The target is a bacterial GRAM domain-containing protein.

Target sequence: MAKSILYHLFGFGKIPKRYRSDIEKEGVIFQDEGLAIVLRYRNFRAPNAYYGRKISLIVGSVVLTKNRFACYRGNIIPPVFEVPVEHKAFKAFDFSIDDKARLRVVIDAPAFQEGWKGTIDCRIPSENARKFLRFLTIAKP

Starting nanobody, numbered sequentially from its first residue: DVQLQESGGGLVQAGGSLRLSCAASGSLSSFFLVGWWRQAPGKEREFVARINSQGVILLADSVKGRFTISIDSAENTLALQMNRLKPEDTAVYYCFALFRDEYWGQGTQVTVSS

In silico complex, binder last:
């Protein structure tokens, strides 16, 4: 998998500096940066957001620590997702490998907040996608 | 680099109990997950039980209520207490640890006779 040219030239898609100390202290199981991540929203509804069907491309990062599983969009807040590994929302994630060998993370919006609707389908093109899938499958309750 | 060694396997009659132990060369508290898998002859290795780094326990449905998993921090050992054993529990039991890599013990045989 090729890193984004924005990552090579400008360092876009790194784990944000504000989280790095905590992430390192937690113990990193896996991480990857500079990824051209595709986000697909379907029938997504939350306060101040409504997307019937929307596709976004970001340059971002993915990390699993002893405490959290997260996907960051560079320095932009909020992250795509950030959940403690013990949270019920992590249990509700669906993990797979897609037809382009990307790590696929399907997020069920109601699992995050009652009253939210729809899904976010994340395609994460890490060269280690199959190893990440195996670790996430073992970690998921 | 990480070494895991199981002990405590053996032959037991149905309804009996066994306690498995796993000694680790590194601190068990340093892993993301530690646990037990088992493999019966001719079958794929299957999950039995695990503890994560926050102490949260998960048991396979087939062993809930019969098996208990624990860590002895002072002895740095992982234990699996197996009660009310059934012939279907007959398998090689493997100690398992996960952090940045997977680590497996060599396995210990548990045989439950009817």
């Amino acid at each position: 998998m090729a890193k984004s040219i924005l990552y090579h030239l400008f360092g876009f898609g790194k784990i944000p500096k504000r989280y790095r100390s905590d992430i390192e202290k937690e113990g990193v199981i896996f991480q990857d940066e500079g990824l051209a991540i595709v986000l697909r929203y379907r029938n997504f509804r939350a306060p101040n957001a409504y997307y019937g069907r929307k596709i976004s491309l970001i340059v971002g990062s993915v990390v699993l620590t002893k405490n959290r599983f997260a996907c960051y969009r560079g320095n932009i807040i909020p992250p795509v997702f950030e959940v403690p590994v013990e949270h019920k929302a992590f249990k509700a994630f669906d993990f797979s490998i897609d037809d382009k060998a990307r790590l696929r993370v399907v997020i069920d919006a109601p699992a995050f907040q009652e009253g939210w609707k729809g899904t976010i389908d994340c395609r994460i093109p890490s060269e280690n996608a199959r190893k990440f899938l195996r670790f996430l499958t073992i970690a998921k309750p | 680099d990480v070494q895991l060694q199981e002990s405590g396997g053996g032959l037991v009659q149905a309804g009996g109990s066994l306690r498995l132990s796993c000694a680790a060369s590194g601190s068990l508290s340093s892993f993301f997950l530690v646990g037990w898998w088992r493999q019966a002859p001719g079958k794929e290795r299957e999950f039995v039980a695990r503890i994560n780094s926050q102490g949260v326990i998960l048991l396979a449905d087939s062993v809930k209520g019969r098996f208990t998993i624990s860590i002895d921090s002072a002895e740095n050992t992982l234990a699996l207490q197996m009660n009310r054993l059934k012939p279907e529990d007959t398998a090689v039991y493997y100690c398992f640890a996960l952090f940045r890599d997977e680590y497996w013990g060599q396995g210990t045989q548990v045989t439950v006779s009817s």

Nothing here has been measured in a lab: the structures are computed, and each effect is called from a structure prediction model's interface score, so whether any design truly binds is unknown.

The first design makes two replacements in the binder, F31->T/F96->Y, and predicted affinity is far lower. In the starting nanobody, F31 sits in CDR1 and only grazes the target's K66, while F96 in CDR3 rests against the target's I138. With both changed, the model no longer settles on a docked arrangement, so there are no new contacts to compare. Threonine gives up the aromatic bulk at 31, which may matter more than that light touch suggests, but the pair doesn't show which replacement does the harm. The starting nanobody remains the running best.

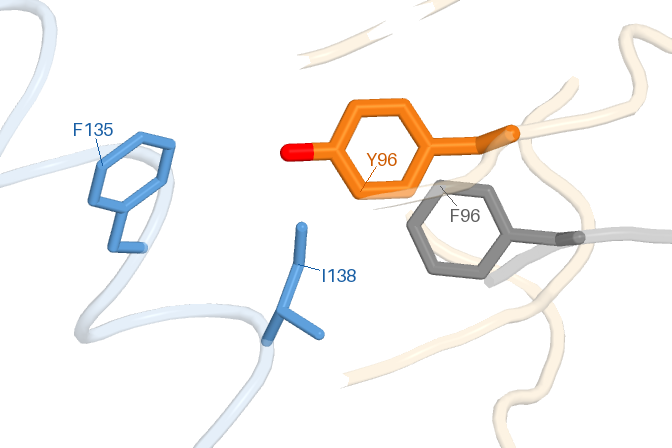
Close-up of F96->Y, with the old side chain in gray, the new one in orange and the target's F135 and I138 in blue. Only one of the repeated predictions is pictured each time, with dashes for its possible hydrogen bonds; the discussion ignores those that don't recur across predictions.

Next comes F32->L/N52->W, one replacement in CDR1 and one in CDR2. Predicted affinity is again far lower than for the running best, which stays in place. F32 covers the target's I29, K66 and A139, and the side chain of N52 hydrogen-bonds to the target's E86. Neither role can be traced in the new design, whose predicted pose is unreliable. Leucine is still greasy but lacks the flat aromatic ring, so it may cover that mixed patch less well. Tryptophan at 52 is a much larger change in size, and its share of the loss can't be separated out.

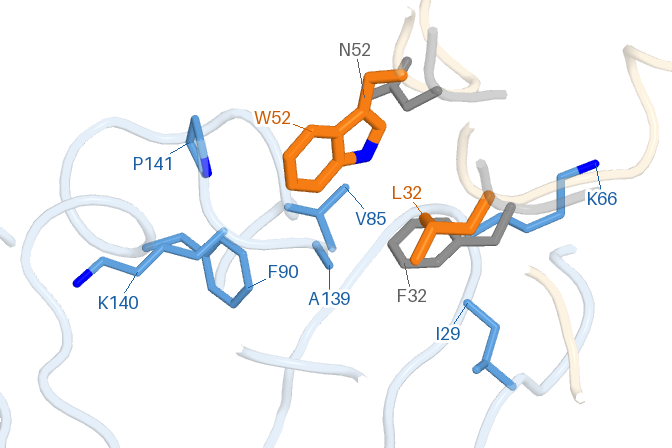
Close-up of F32->L and N52->W, with the target's I29, K66, V85, F90, A139, K140 and P141.

Two CDR2 replacements follow, Q54->N/V56->G, and predicted affinity is lower, though the binder still docks. Q54 starts with a hydrogen bond to the target's N67; the shorter N54 only brushes K66, N67, V85 and E86. V56 rests on the target's E86, and G56 has no lasting contact at all, plausibly because glycine has no side chain to offer. The binder's R50, itself unchanged, also loses its hydrogen bond to the backbone of the target's A139. The starting nanobody is kept.

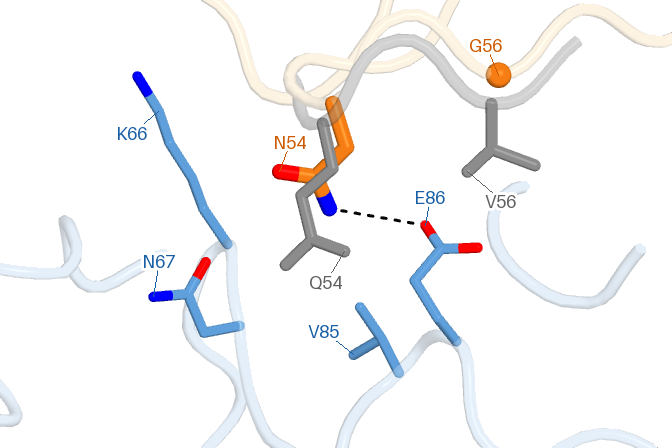
Close-up of Q54->N and V56->G, with the target's K66, N67, V85 and E86.

The design F32->R/F99->W changes one aromatic residue in CDR1 and another in CDR3. Its predicted affinity is far lower, and the running best doesn't change. F32 lies over the target's I29, K66 and A139, while F99 is buried against G27, V28, I29 and K66. The model finds no dependable pose for the variant. A likely contributor is charge: R32 would bring a positive side chain towards K66, which is also positive. Tryptophan keeps an aromatic group at 99 but is larger, and its own effect is unknown.

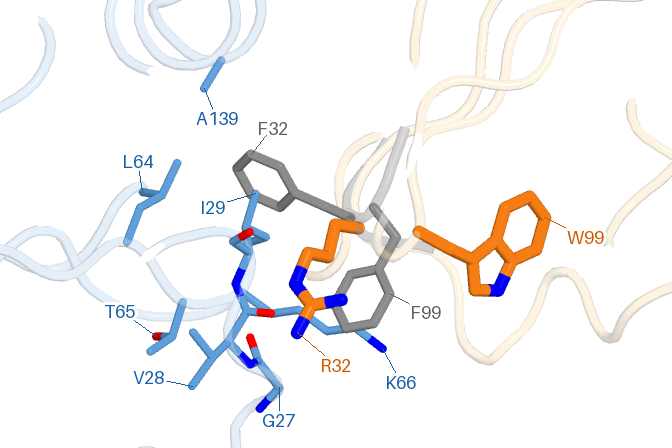
Close-up of F32->R and F99->W, laid onto the earlier design's pose, with the target's G27, V28, I29, L64, T65, K66 and A139.

With F96->Y/F99->V, both replacements fall in CDR3. Predicted affinity is far lower, so this design is set aside too. F96 packs against the target's I138, and F99 fills the patch formed by G27, V28, I29 and K66. Once both are replaced, the predicted docking falls apart. Valine is greasy but much smaller than phenylalanine, and it may leave that patch poorly filled. Tyrosine at 96 could also contribute; the two aren't tested apart.

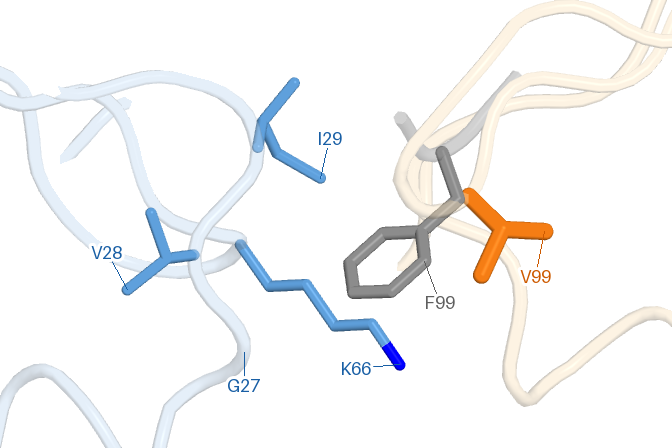
Close-up of F99->V, with the target's G27, V28, I29 and K66.

F31->S/L33->V puts two smaller side chains into CDR1. Here predicted affinity is far lower, and the starting nanobody is still the one to build on. F31 makes only slight contact with the target's K66, whereas L33 packs on I138. The model offers no firm placement for the new side chains. Both replacements trim greasy surface, and serine adds polarity as well, which may weaken this part of the loop. The contacts alone don't say which change matters more.

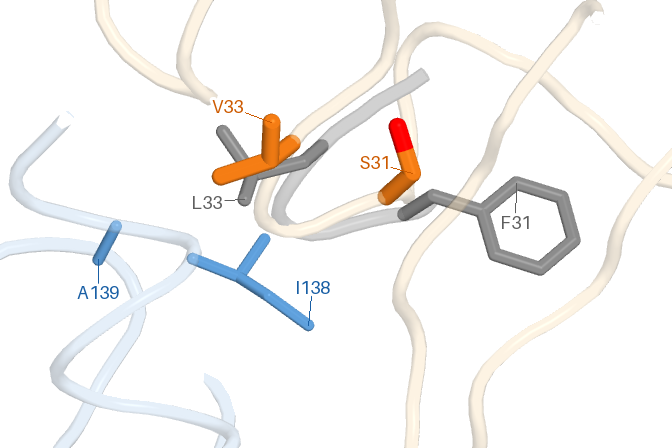
Close-up of L33->V and F31->S, with the target's I138 and A139.

In F31->Y/E102->S, CDR1 keeps an aromatic residue while CDR3 loses a charged one. Predicted affinity is far lower, and the design isn't carried forward. E102 does two jobs in the running best: it packs on the target's R134 and F135, and it forms a salt bridge with R134. Serine is small and uncharged, so it can't replace that salt bridge, which probably contributes to the loss of a credible pose. Whether Y31 adds to the problem is unclear.

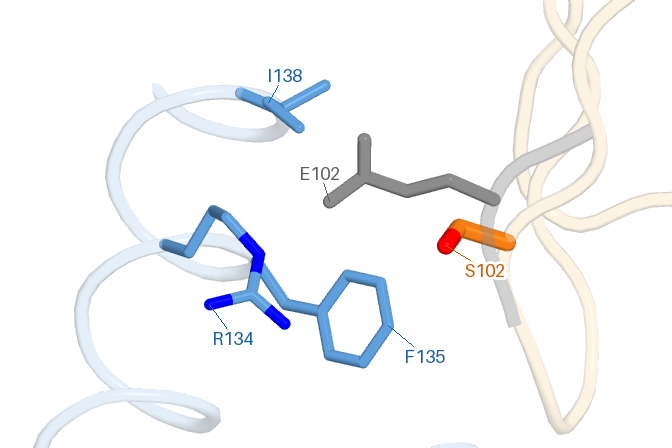
Close-up of E102->S, with the target's R134, F135 and I138.

The next design replaces two neighbours in CDR3, F99->G/R100->F. Predicted affinity is far lower, leaving the running best untouched. F99 packs on the target's G27, V28, I29 and K66. Beside it, the side chain of R100 hydrogen-bonds to the backbone of V28, and the backbone of R100 hydrogen-bonds to K131. In the new design, no binding arrangement can be trusted. Glycine removes the whole aromatic side chain at 99, and phenylalanine can't form a side-chain hydrogen bond like arginine's, so either change could plausibly hurt.

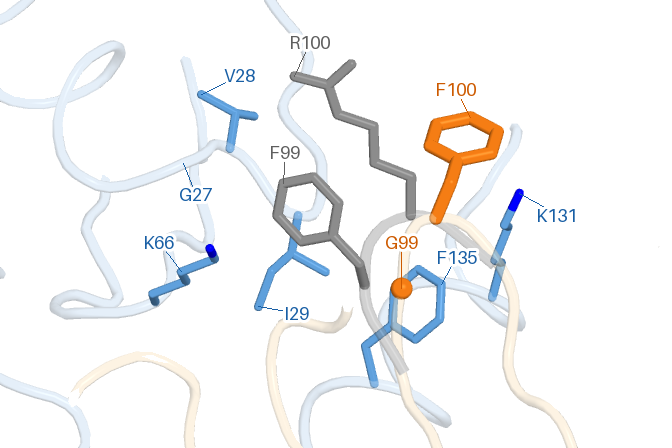
Close-up of F99->G and R100->F, with the target's G27, V28, I29, K66, K131 and F135.

L33->I/F99->L swaps greasy residues for other greasy residues in CDR1 and CDR3, and predicted affinity is about the same. I33 still packs on the target's I138 and now reaches A139 too. L99 does less than F99 did: it makes light contact with I29, K66 and F135, without the closer packing on G27 and V28. The gain at 33 may offset the loss at 99, though that is only an inference. With no clear advantage, the design isn't adopted.

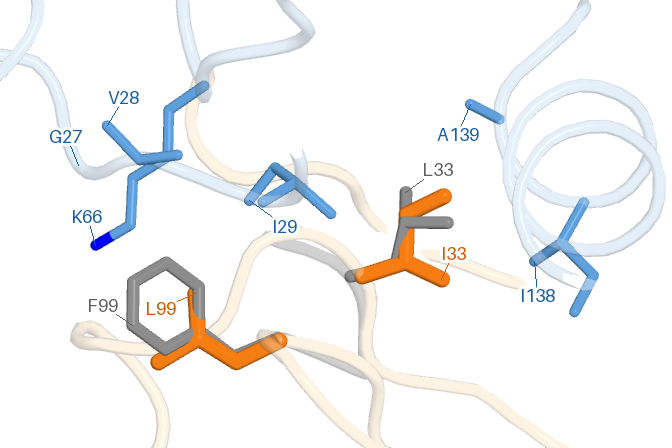
Close-up of F99->L and L33->I, with the target's G27, V28, I29, K66, I138 and A139.

Charge changes at both positions in R50->E/E102->G, and predicted affinity is far lower. In the running best, the side chain of R50 in CDR2 hydrogen-bonds to the backbone of the target's A139, and E102 pairs with R134. The replacements reverse the first charge and delete the second, and the predicted complex loses its definition. Losing the negative partner for R134 is a plausible cause, but the effect of E50 can't be judged separately. The starting nanobody stays in front.

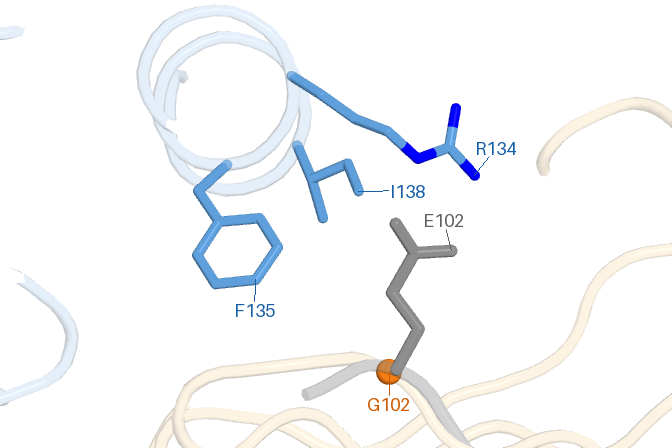
Close-up of E102->G, laid onto the earlier design's pose, with the target's R134, F135 and I138.

N52->I/E102->V puts greasy, branched side chains in place of two polar ones. Predicted affinity is far lower, so the running best is retained. N52 hydrogen-bonds to the target's E86, and E102 makes the salt bridge with R134. Neither isoleucine nor valine can form those interactions through its side chain, which fits the absence of a reliable pose. How the damage divides between CDR2 and CDR3 remains open.

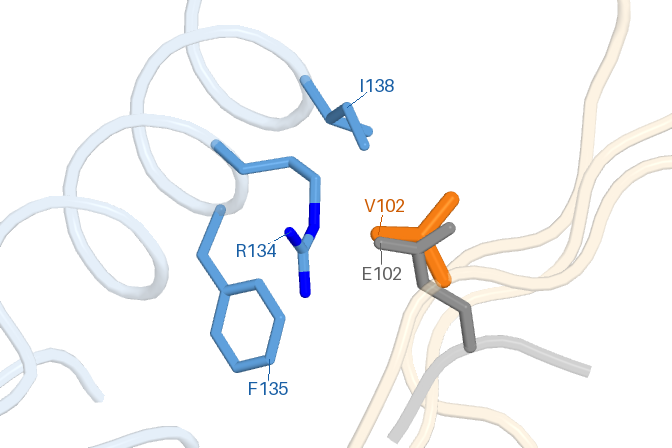
Close-up of E102->V, with the target's R134, F135 and I138.

For F31->W/E102->G, predicted affinity is far lower, and nothing is carried forward. W31 is a larger aromatic in place of one that only skims the target's K66. G102 takes away both the packing on R134 and F135 and the salt bridge with R134. The model can't place this variant with confidence. The missing negative charge is a reasonable suspect, while the contribution of W31 is hidden by the pairing.

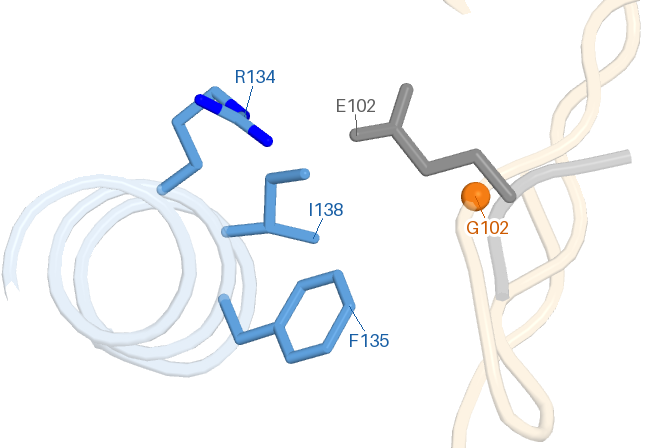
Close-up of E102->G, with the target's R134, F135 and I138.

L33->I/R50->K makes two conservative replacements, and predicted affinity is higher. I33 keeps its packing on the target's I138. The side chain of K50 now hydrogen-bonds to the backbone of I138 and K140, where R50 bonded to that of A139. The unchanged F32 also picks up packing on L64. Lysine preserves the positive charge at 50 and can still hydrogen-bond, which may be why the swap is tolerated, but the credit belongs to the pair. This design becomes the running best, so I33 and K50 are now in place.

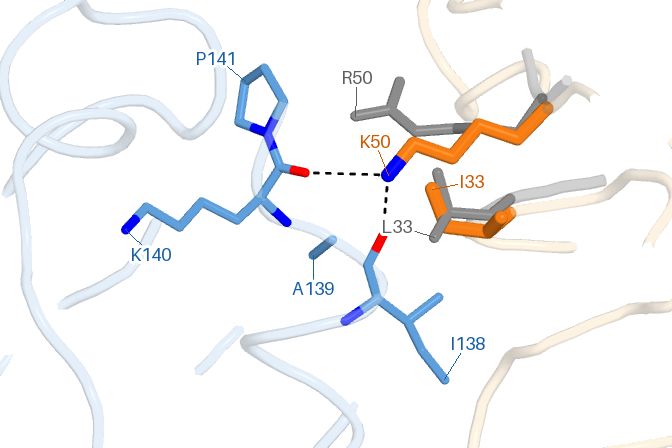
Close-up of R50->K and L33->I, with the target's I138, A139, K140 and P141.

Built on that design, N52->Y/Q54->S changes two more CDR2 residues, and predicted affinity is higher again. Y52 gives up N52's hydrogen bond to the target's E86; instead, its side chain packs on A139 and hydrogen-bonds to that residue's backbone. S54 loses Q54's bond to N67 but gains one to E86. Elsewhere, F32 trades L64 for V85, R100 adds packing on I29, and S53 loses its packing on K66. Tyrosine can both pack and hydrogen-bond, which may suit this spot. The pair is carried forward as the new running best.

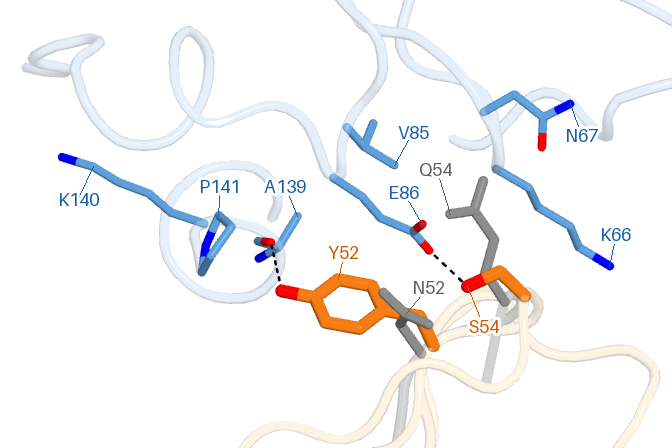
Close-up of N52->Y and Q54->S, with the target's K66, N67, V85, E86, A139, K140 and P141.

V56->N/F96->H brings a polar side chain into CDR2 and another into CDR3. Predicted affinity is higher, and both replacements are kept. N56 still packs on the target's E86 and now hydrogen-bonds to it as well, a sensible match between a polar side chain and a charged one. H96 continues to pack on I138. Y52 gains packing on E86, while the binder's W37 loses its contact with I138. The clearest new contact is at 56, but the two effects aren't isolated.

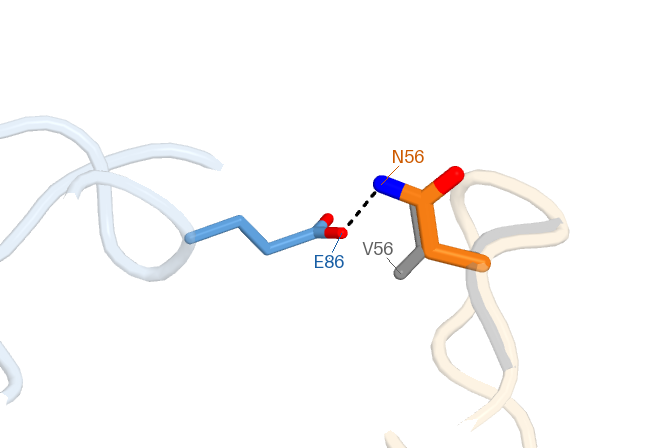
Close-up of V56->N, with the target's E86.

F31->V/S54->T starts from this updated design, and predicted affinity is far lower. The local contacts look almost unharmed: V31 still lightly touches the target's K66, and T54 keeps the hydrogen bond to E86 while adding packing on it. The visible loss is at F99, which no longer packs on G27 or V28. That may be part of the story, but the contacts don't explain so large a drop. The running best stands.

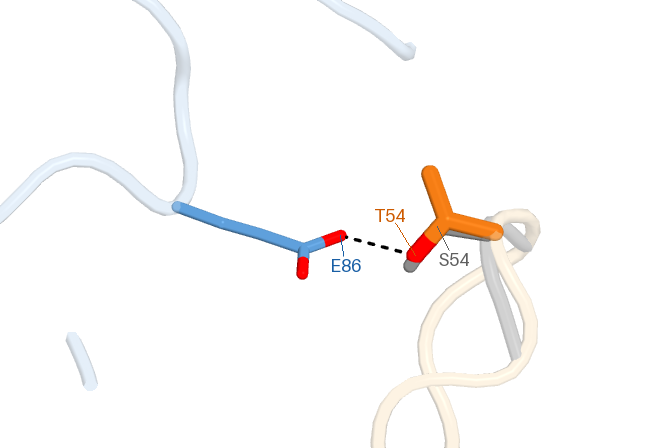
Close-up of S54->T, with the target's E86.

The overall best is therefore the design that added V56->N/F96->H. It also carries L33->I, R50->K, N52->Y and Q54->S, and its predicted affinity is far higher than the starting nanobody's.

Final sequence: DVQLQESGGGLVQAGGSLRLSCAASGSLSSFFIVGWWRQAPGKEREFVAKIYSSGNILLADSVKGRFTISIDSAENTLALQMNRLKPEDTAVYYCHALFRDEYWGQGTQVTVSS

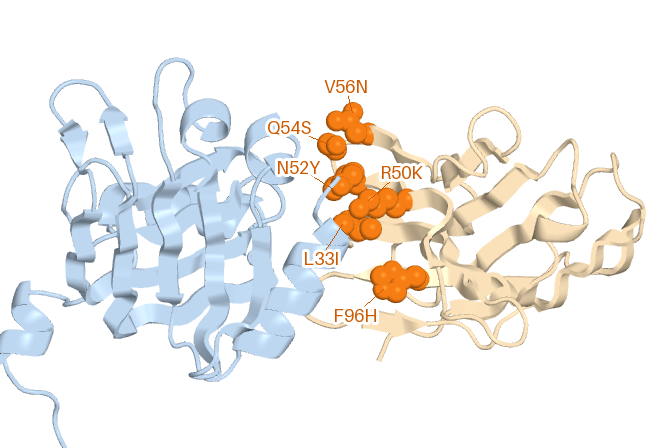
The whole final complex, with the target in pale blue, the binder in pale orange and the side chains that differ from the start as orange spheres.

What does this target seem to want from a binder? The predictions favor an aromatic residue at 32, over I29, K66, V85 and A139, and phenylalanine at 99, over G27, V28, I29 and K66. Leucine at 99 holds level only alongside L33->I. Keep a greasy residue at 33 to meet I138; isoleucine does well there. In CDR2, lysine at 50 and tyrosine at 52 reach the backbone around I138 to K140, while small polar residues at 54 and 56 suit E86. In CDR3, keep R100 and D101, which engage V28 and K131, and keep glutamate at 102 to pair with R134: every design without it fares far worse, though always with a second replacement. Phenylalanine at 31 is also best left alone, for reasons the contacts don't reveal. At 96, histidine appears in the best design and tyrosine only in poor ones, but always with partners, so that preference is tentative. Above all, the predictions advise against removing the negative charge facing R134, placing a positive one near K66, or hollowing out the aromatic contacts.